# Side-chain swaps in a nanobody directed at a YafQ family toxin

The site on this bacterial toxin, a YafQ family member from a type II toxin-antitoxin system, poses a problem of mixed chemistry. One helical stretch carries lysines, another is crowded with glutamates, and aromatic and aliphatic side chains lie among them. A binder has to cover the nonpolar surface while leaving the charged groups access to water or a polar partner.

Target sequence: MLKPEFTGQFKKDYKRAVKRGCKPEKLEEVITLLCEEKPLPEKFRDHQLQNSRNYKGMRECHIEPDWLLIYRIEAERLVLELIRTGTHSDLF

Starting nanobody (VHH) sequence: QVQLQESGGGLVQAGGSLRLSCAASGSIFSSNAVTWYRQAPGKQREWVATMPRYFEDIYASSVEGRFTLSRDNAKNTVYLQMNSLKPEDTAVYYCNLYLRSRDYWGQGTQVTVSS

A model of the two together, with the target as the first chain:
Amino acid sequence: MLKPEFTGQFKKDYKRAVKRGCKPEKLEEVITLLCEEKPLPEKFRDHQLQNSRNYKGMRECHIEPDWLLIYRIEAERLVLELIRTGTHSDLF
Amino acid sequence: QVQLQESGGGLVQAGGSLRLSCAASGSIFSSNAVTWYRQAPGKQREWVATMPRYFEDIYASSVEGRFTLSRDNAKNTVYLQMNSLKPEDTAVYYCNLYLRSRDYWGQGTQVTVSS
């Protein structure tokens, strides 16, 4: 099981998303699956961000169609890094 | 099936404290994130705080520093400790559990803060 880590920026992102009406429990569902290293269902459109300057080597999935989670797995440390969350406009 | 019941609301003077409880028929600790919402008359339901499964508790800016989440495994109960209460905290407080793509809600508990 991976241990989640996050920054002050992710915490700010989280608060902003919830204030706009996003349900925190939907984000928690995805984080749980990631921590348990289970394949994400196709609806979450999980993929690698290969062409992003800001997020090189990171992954992105869709909590909702326009609610993104950007994360990275540090396999040697068994860590799930929670990098950013928000709309595409917020993060790109 | 999971059933949630809030308790601990009441009338309190500004600056006072209350501790709300959310009791579950199932185990909250082994399951999922628990979220508190509140709704004042004539207003939309407002997020208050979340106890995530895997990382630190997160609070709305309006309550951060005053409210604290905790849990008691033996009682299958999550608590919301509310300190330094203000009249604007007056609302019905609801707990929510999201499990297997379903929301579970309690009936709510009234908190009234008088000035």

All structures and changes in binding came from computation, not experiment. Residues are numbered sequentially along each chain rather than by an antibody convention. Each mutant was built from and compared with the current lead, initially the starting nanobody.

## 1. N96Y

Binder N96, in CDR3, only grazed target E25. Swapping it for tyrosine was predicted to be harmless but no improvement, so the swap was not kept. The ring rested against E25, while binder F55 lost contact with target I31 and binder D103 no longer sat near E25. These small changes may have offset one another.

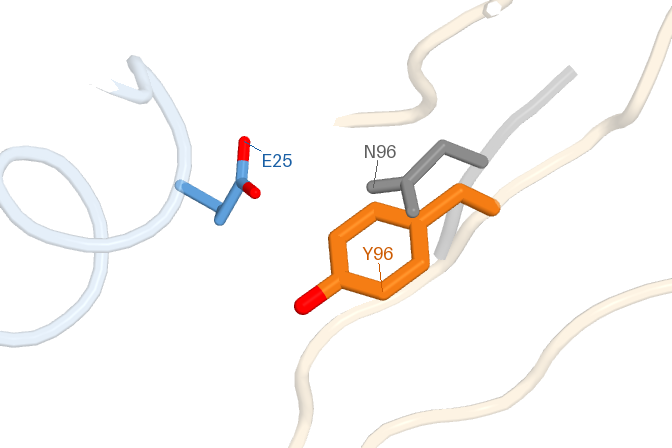
N96Y beside target E25, with the old side chain in gray, the new one in orange and the target in blue. In every panel, a dashed line is a polar contact in that particular model; the text follows the consensus of the predictions, so the two can differ.

## 2. Y98G

Y98G removed a CDR3 ring that lay against target E25 and E29 and hydrogen-bonded to the latter. The predicted effect was neutral, and the current lead stood. Glycine scarcely reached E25, and binder F55 again lost target I31. Despite its contacts, the tyrosine apparently contributed little on balance.

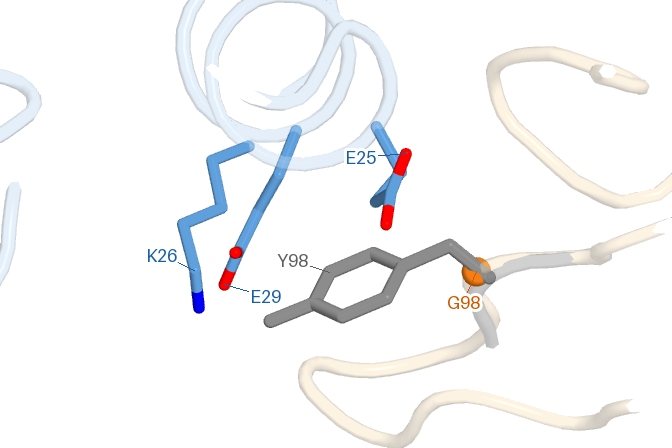
Y98G with target E25, K26 and E29.

## 3. Y98K

Lysine replaced the same tyrosine next to target E25 and E29. This swap was predicted to be very harmful and was dropped. The complex could not be modelled reliably, so no contacts explain the result. A positive charge might seem suited to two glutamates, but target K26 was also nearby and may have repelled it.

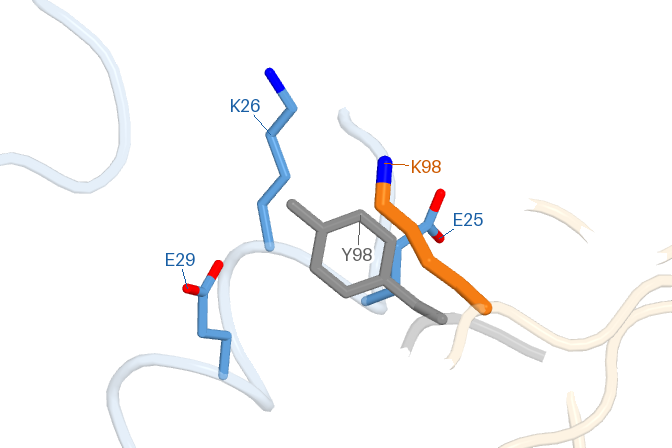
Y98K with target E25, K26 and E29.

## 4. P52R+E56I

In CDR2, binder P52 touched target E28, while binder E56 lay against target F6 and formed a salt bridge with target K11. Together, P52R+E56I was predicted to be severely harmful, and neither swap was kept. No dependable binding geometry emerged. Crowding or a changed loop shape at position 52 could have been responsible, as could losing the glutamate, but the pair did not separate these effects.

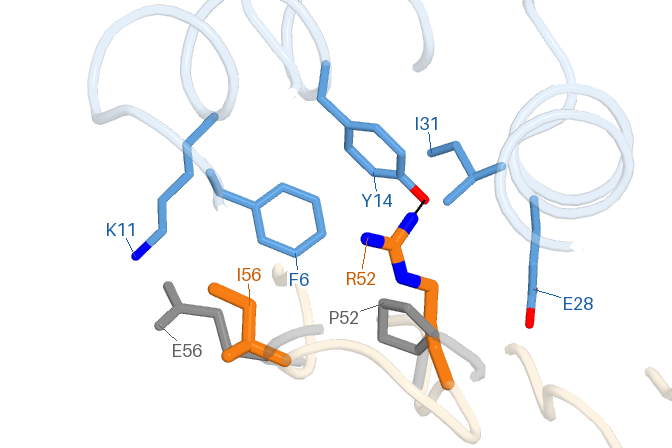
P52R+E56I with target F6, K11, Y14, E28 and I31.

## 5. I58Y

Binder I58, in CDR2, sat against target Y14 and K15. Tyrosine in its place was predicted to be harmful, so isoleucine stayed. The mutant's placement on the target was too uncertain to assign contacts. A long, rigid ring may have fitted poorly in a space that suited a compact branched side chain.

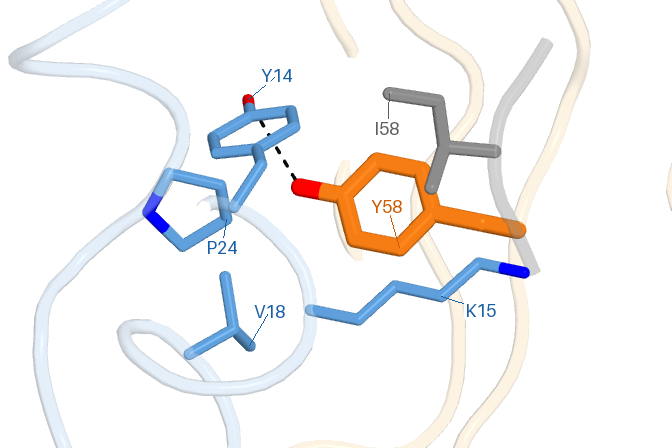
I58Y with target Y14, K15, V18 and P24.

## 6. N32Y+L99R

This mutant swapped binder N32 in CDR1 for tyrosine and L99 in CDR3 for arginine, at positions with no consistent target contact. The pair was predicted to be harmless, without any gain, and was set aside. Neither new side chain engaged the target, which probably explains the indifference. The salt bridge from binder E56 to target K11 disappeared at no evident cost.

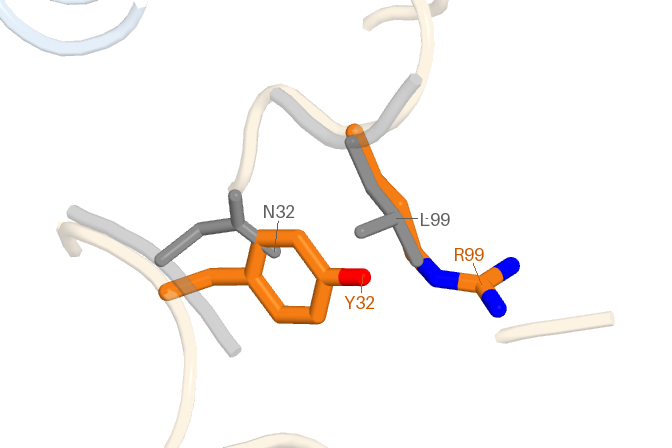
N32Y+L99R, with no target residue near enough to be drawn.

## 7. S101D

Binder S101, in CDR3, hydrogen-bonded to target E29. An aspartate there was predicted to make no real difference, leaving the current lead in place. The new carboxylate sat near that of E29, and binder Y98 no longer rested on this glutamate. Water may have screened the like charges enough to make them tolerable.

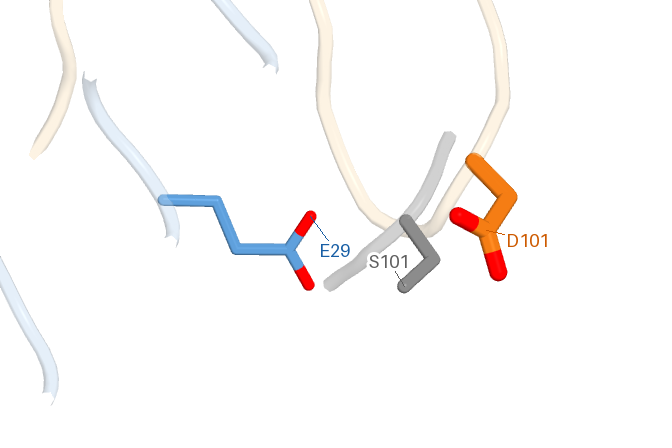
S101D with target E29.

## 8. F55L+D103N

F55L shrank a CDR2 side chain that touched target F6, Y14, E28 and I31, and D103N neutralized a CDR3 charge close to target E25. The combination was predicted to be helpful and became the current lead.

Binder L55 kept only F6 and Y14, and N103 had no lasting contact. Elsewhere, binder Y54 reached target E28, binder I58 reached target V18, and the backbone of binder Y59 hydrogen-bonded to target K19. Y54 lost target C35, and the salt bridges from binder E56 and E64 to target K11 and K15 disappeared. Relief of charge repulsion and a resettling of CDR2 were both plausible causes, and neither swap could be credited alone.

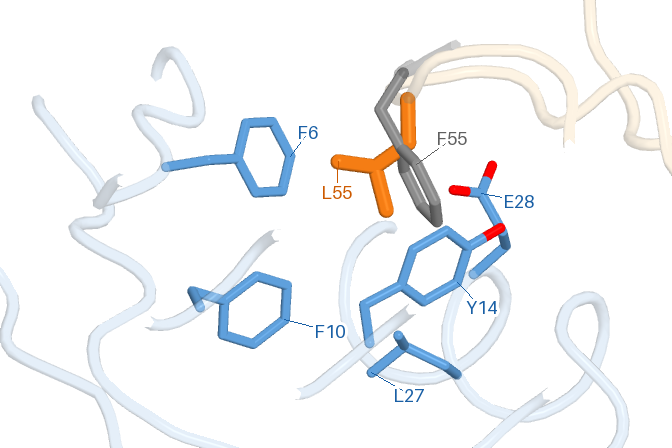
F55L with target F6, F10, Y14, L27 and E28, the old binder laid onto the new pose.

## 9. Y59F

Y59F took the hydroxyl from a CDR2 residue whose backbone hydrogen-bonded to target K19. Predicted to be harmless but of no benefit, the swap was not carried forward. Phenylalanine preserved the bond, as might be expected of an interaction made by the main chain.

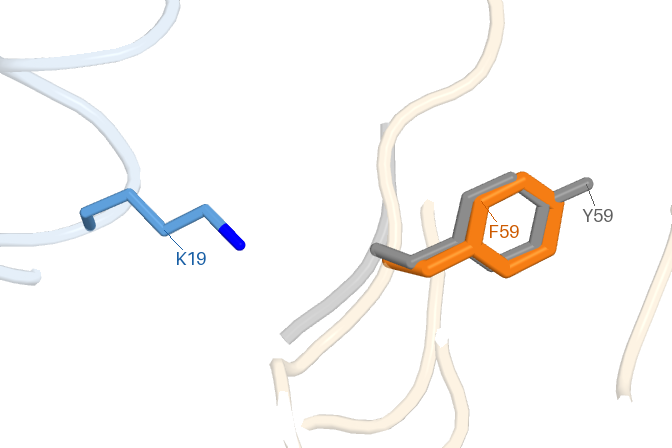
Y59F with target K19.

## 10. I58L

Binder I58, now touching target Y14, K15 and V18, was swapped for its isomer leucine. The change was predicted to be harmful and was discarded. Leucine kept Y14 and K15 but lost V18, and the hydrogen bonds from binder Y59 to target K19 and from binder S101 to target E29 also went. Since the two side chains have the same volume, the position of the branch probably mattered to the fit.

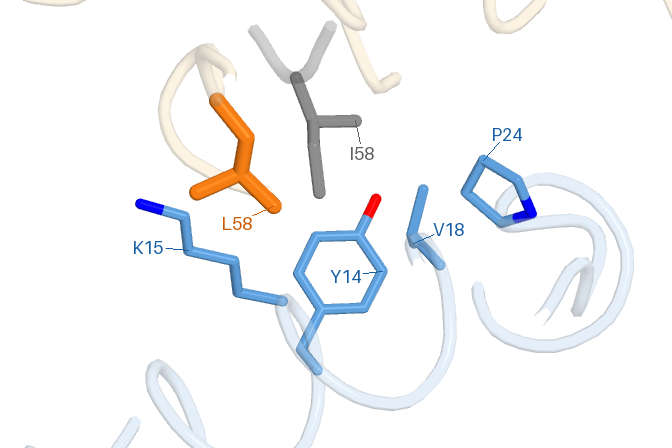
I58L with target Y14, K15, V18 and P24.

## 11. T50F+I58V

T50F enlarged a CDR2 residue lying against target P24, while I58V shortened the one covering target Y14, K15 and V18. This pair was predicted to be harmful, and the current lead was retained. Binder F50 spread over target Y14, P24 and E25, but V58 no longer reached target K15. Binder Y59 and S101 lost their backbone hydrogen bonds to target K19 and E29. Either the added bulk or the shortened side chain could have spoiled the fit.

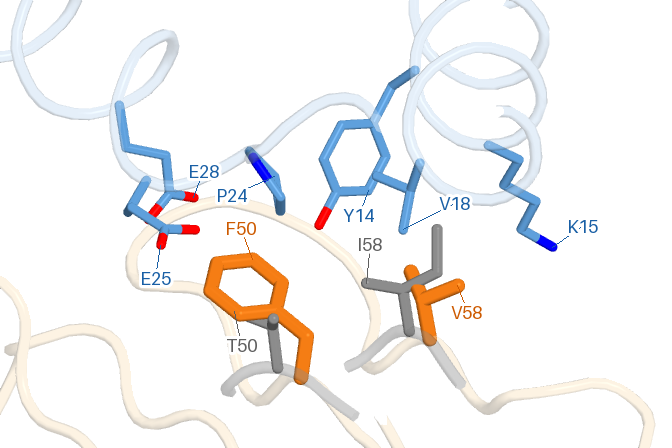
T50F+I58V with target Y14, K15, V18, P24, E25 and E28.

## 12. S101A

In the current lead, binder S101 hydrogen-bonded to target E29 through both backbone and side chain. Alanine was predicted to be neutral and was not adopted. It made only glancing contact with E29, and the bond from binder Y59 to target K19 was lost too. These hydrogen bonds therefore seemed dispensable, and their loss was unlikely by itself to explain the preceding two mutants.

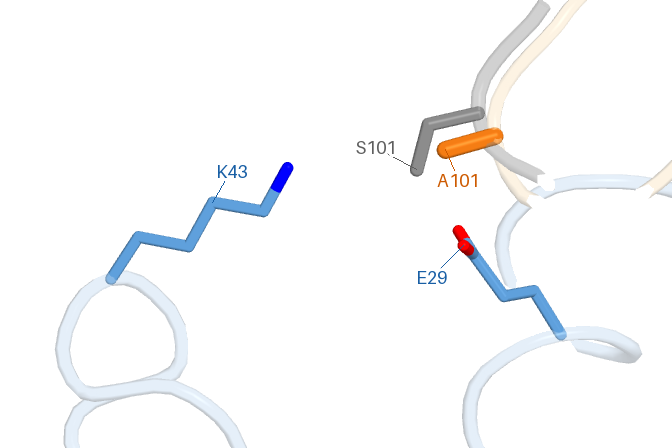
S101A with target E29 and K43.

## 13. L55Y

Binder L55, in contact with target F6 and Y14, was swapped for tyrosine. This was predicted to be helpful, and the mutant took over as the current lead. The nanobody shifted, with Y55 lying against target P4, F6, E28 and I31 and hydrogen-bonding to E28.

Binder W47 gained target Y14, and binder T50 moved from target P24 to E28. Binder R53 exchanged a backbone hydrogen bond to target E28 for a salt bridge with target E36, while binder Y54 lost target F6. Tyrosine probably suited position 55 because it combined a ring for the nonpolar patch with a hydroxyl for the adjoining glutamate, a pairing that neither leucine nor phenylalanine offered.

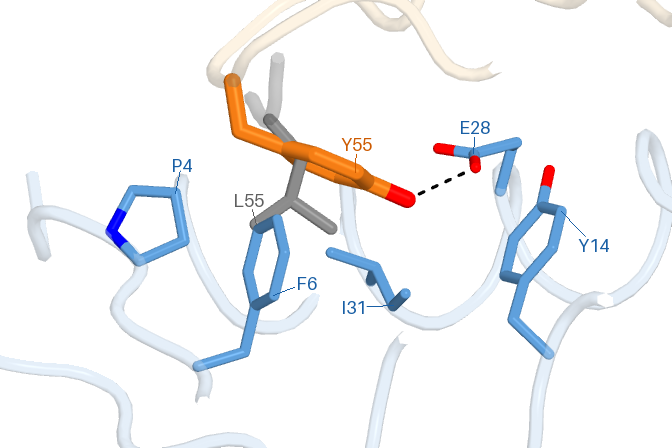
L55Y with target P4, F6, Y14, E28 and I31, the old binder laid onto the new pose.

## 14. P52F

Phenylalanine replaced binder P52, which rested on target E28. The swap was predicted to be very harmful, so proline remained. The ring met target F6 and Y14, and the nanobody moved. Binder Y37 gained contacts with target P24 and E25, and binder T50 hydrogen-bonded to target Y14. However, binder T50, R53 and Y54 lost their respective links to target E28, E36 and M1. Together with P52R+E56I, this suggested that the loop depended on proline's small size or rigidity.

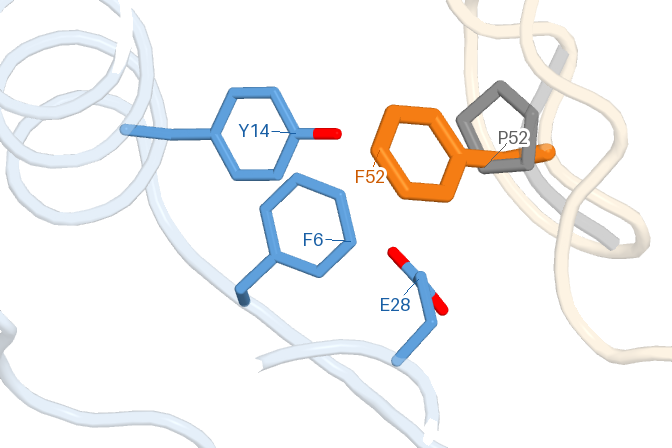
P52F with target F6, Y14 and E28, the old binder laid onto the new pose.

## 15. Y98D

Binder Y98 now lay across target E25, K26 and E29. Swapping it for aspartate was predicted to be harmless, though no advance, and tyrosine was kept. D98 touched E25 and brought its charge near E29. Meanwhile, binder N32 reached target E29 and T32, and binder S101 hydrogen-bonded to E29, perhaps in compensation. With glycine and aspartate tolerated but lysine not, simple attraction to the nearby glutamates could not account for this position.

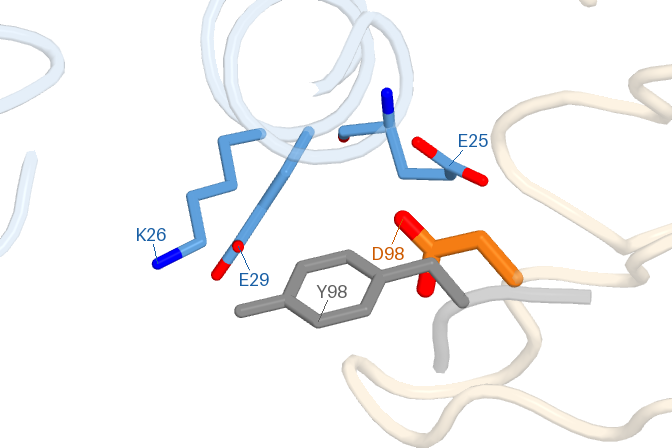
Y98D with target E25, K26 and E29.

## 16. T35F

Binder T35, in CDR1, only brushed target P24 and E25. Phenylalanine there was predicted to be helpful, making this mutant the current lead. The ring settled against target P24, E25 and E28. Binder T50 gained a hydrogen bond to target Y14 and binder I58 regained target K15, while binder P52 and Y98 lost target E28 and K26, respectively. The ring likely filled an underused space, covering the target's proline and the nonpolar stems of its glutamates.

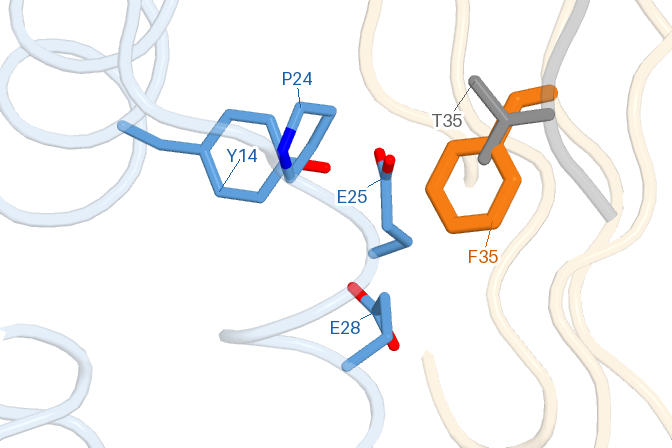
T35F with target Y14, P24, E25 and E28.

## The final design

The best design carried T35F+F55Y+D103N relative to the start. Its predicted binding was far better than that of the starting nanobody, and its interface was modelled with confidence.

Final sequence: QVQLQESGGGLVQAGGSLRLSCAASGSIFSSNAVFWYRQAPGKQREWVATMPRYYEDIYASSVEGRFTLSRDNAKNTVYLQMNSLKPEDTAVYYCNLYLRSRNYWGQGTQVTVSS

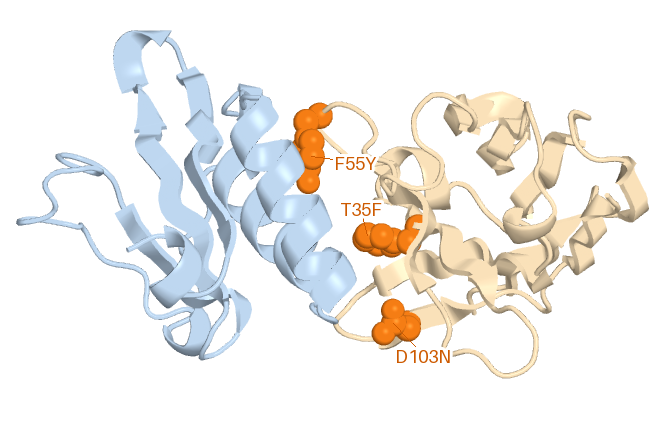
The whole final complex, with the target in pale blue, the binder in pale orange and the side chains that differ from the start as orange spheres.

## What this target wants from a binder

The predictions favored aromatic side chains at particular binder positions: phenylalanine at 35, over target P24, E25 and E28, and tyrosine at 55, covering target P4, F6 and I31 while hydrogen-bonding to E28. Binder W47 lay over target Y14, K15 and V18, and binder Y54 over target M1, P4, T32, C35 and E36. Polar links joined binder Y37, R53 and E64 to target E25, E36 and K15, respectively. These last five binder residues were never swapped, so their importance was inferred from contacts alone.

The predictions also favored keeping proline at binder position 52 and isoleucine at 58. A neutral residue at 103 accompanied an improvement, though its effect was never isolated. The Y59 hydroxyl, the Y98 ring and the S101 hydrogen bonds of the binder appeared optional. The swaps to avoid were a bulky residue at 52, leucine or tyrosine at 58, lysine at 98, and the pairs P52R+E56I and T50F+I58V. For all the charge on this site, the modelled gains seemed to depend more on fitting side chains to its shape than on adding opposite charges.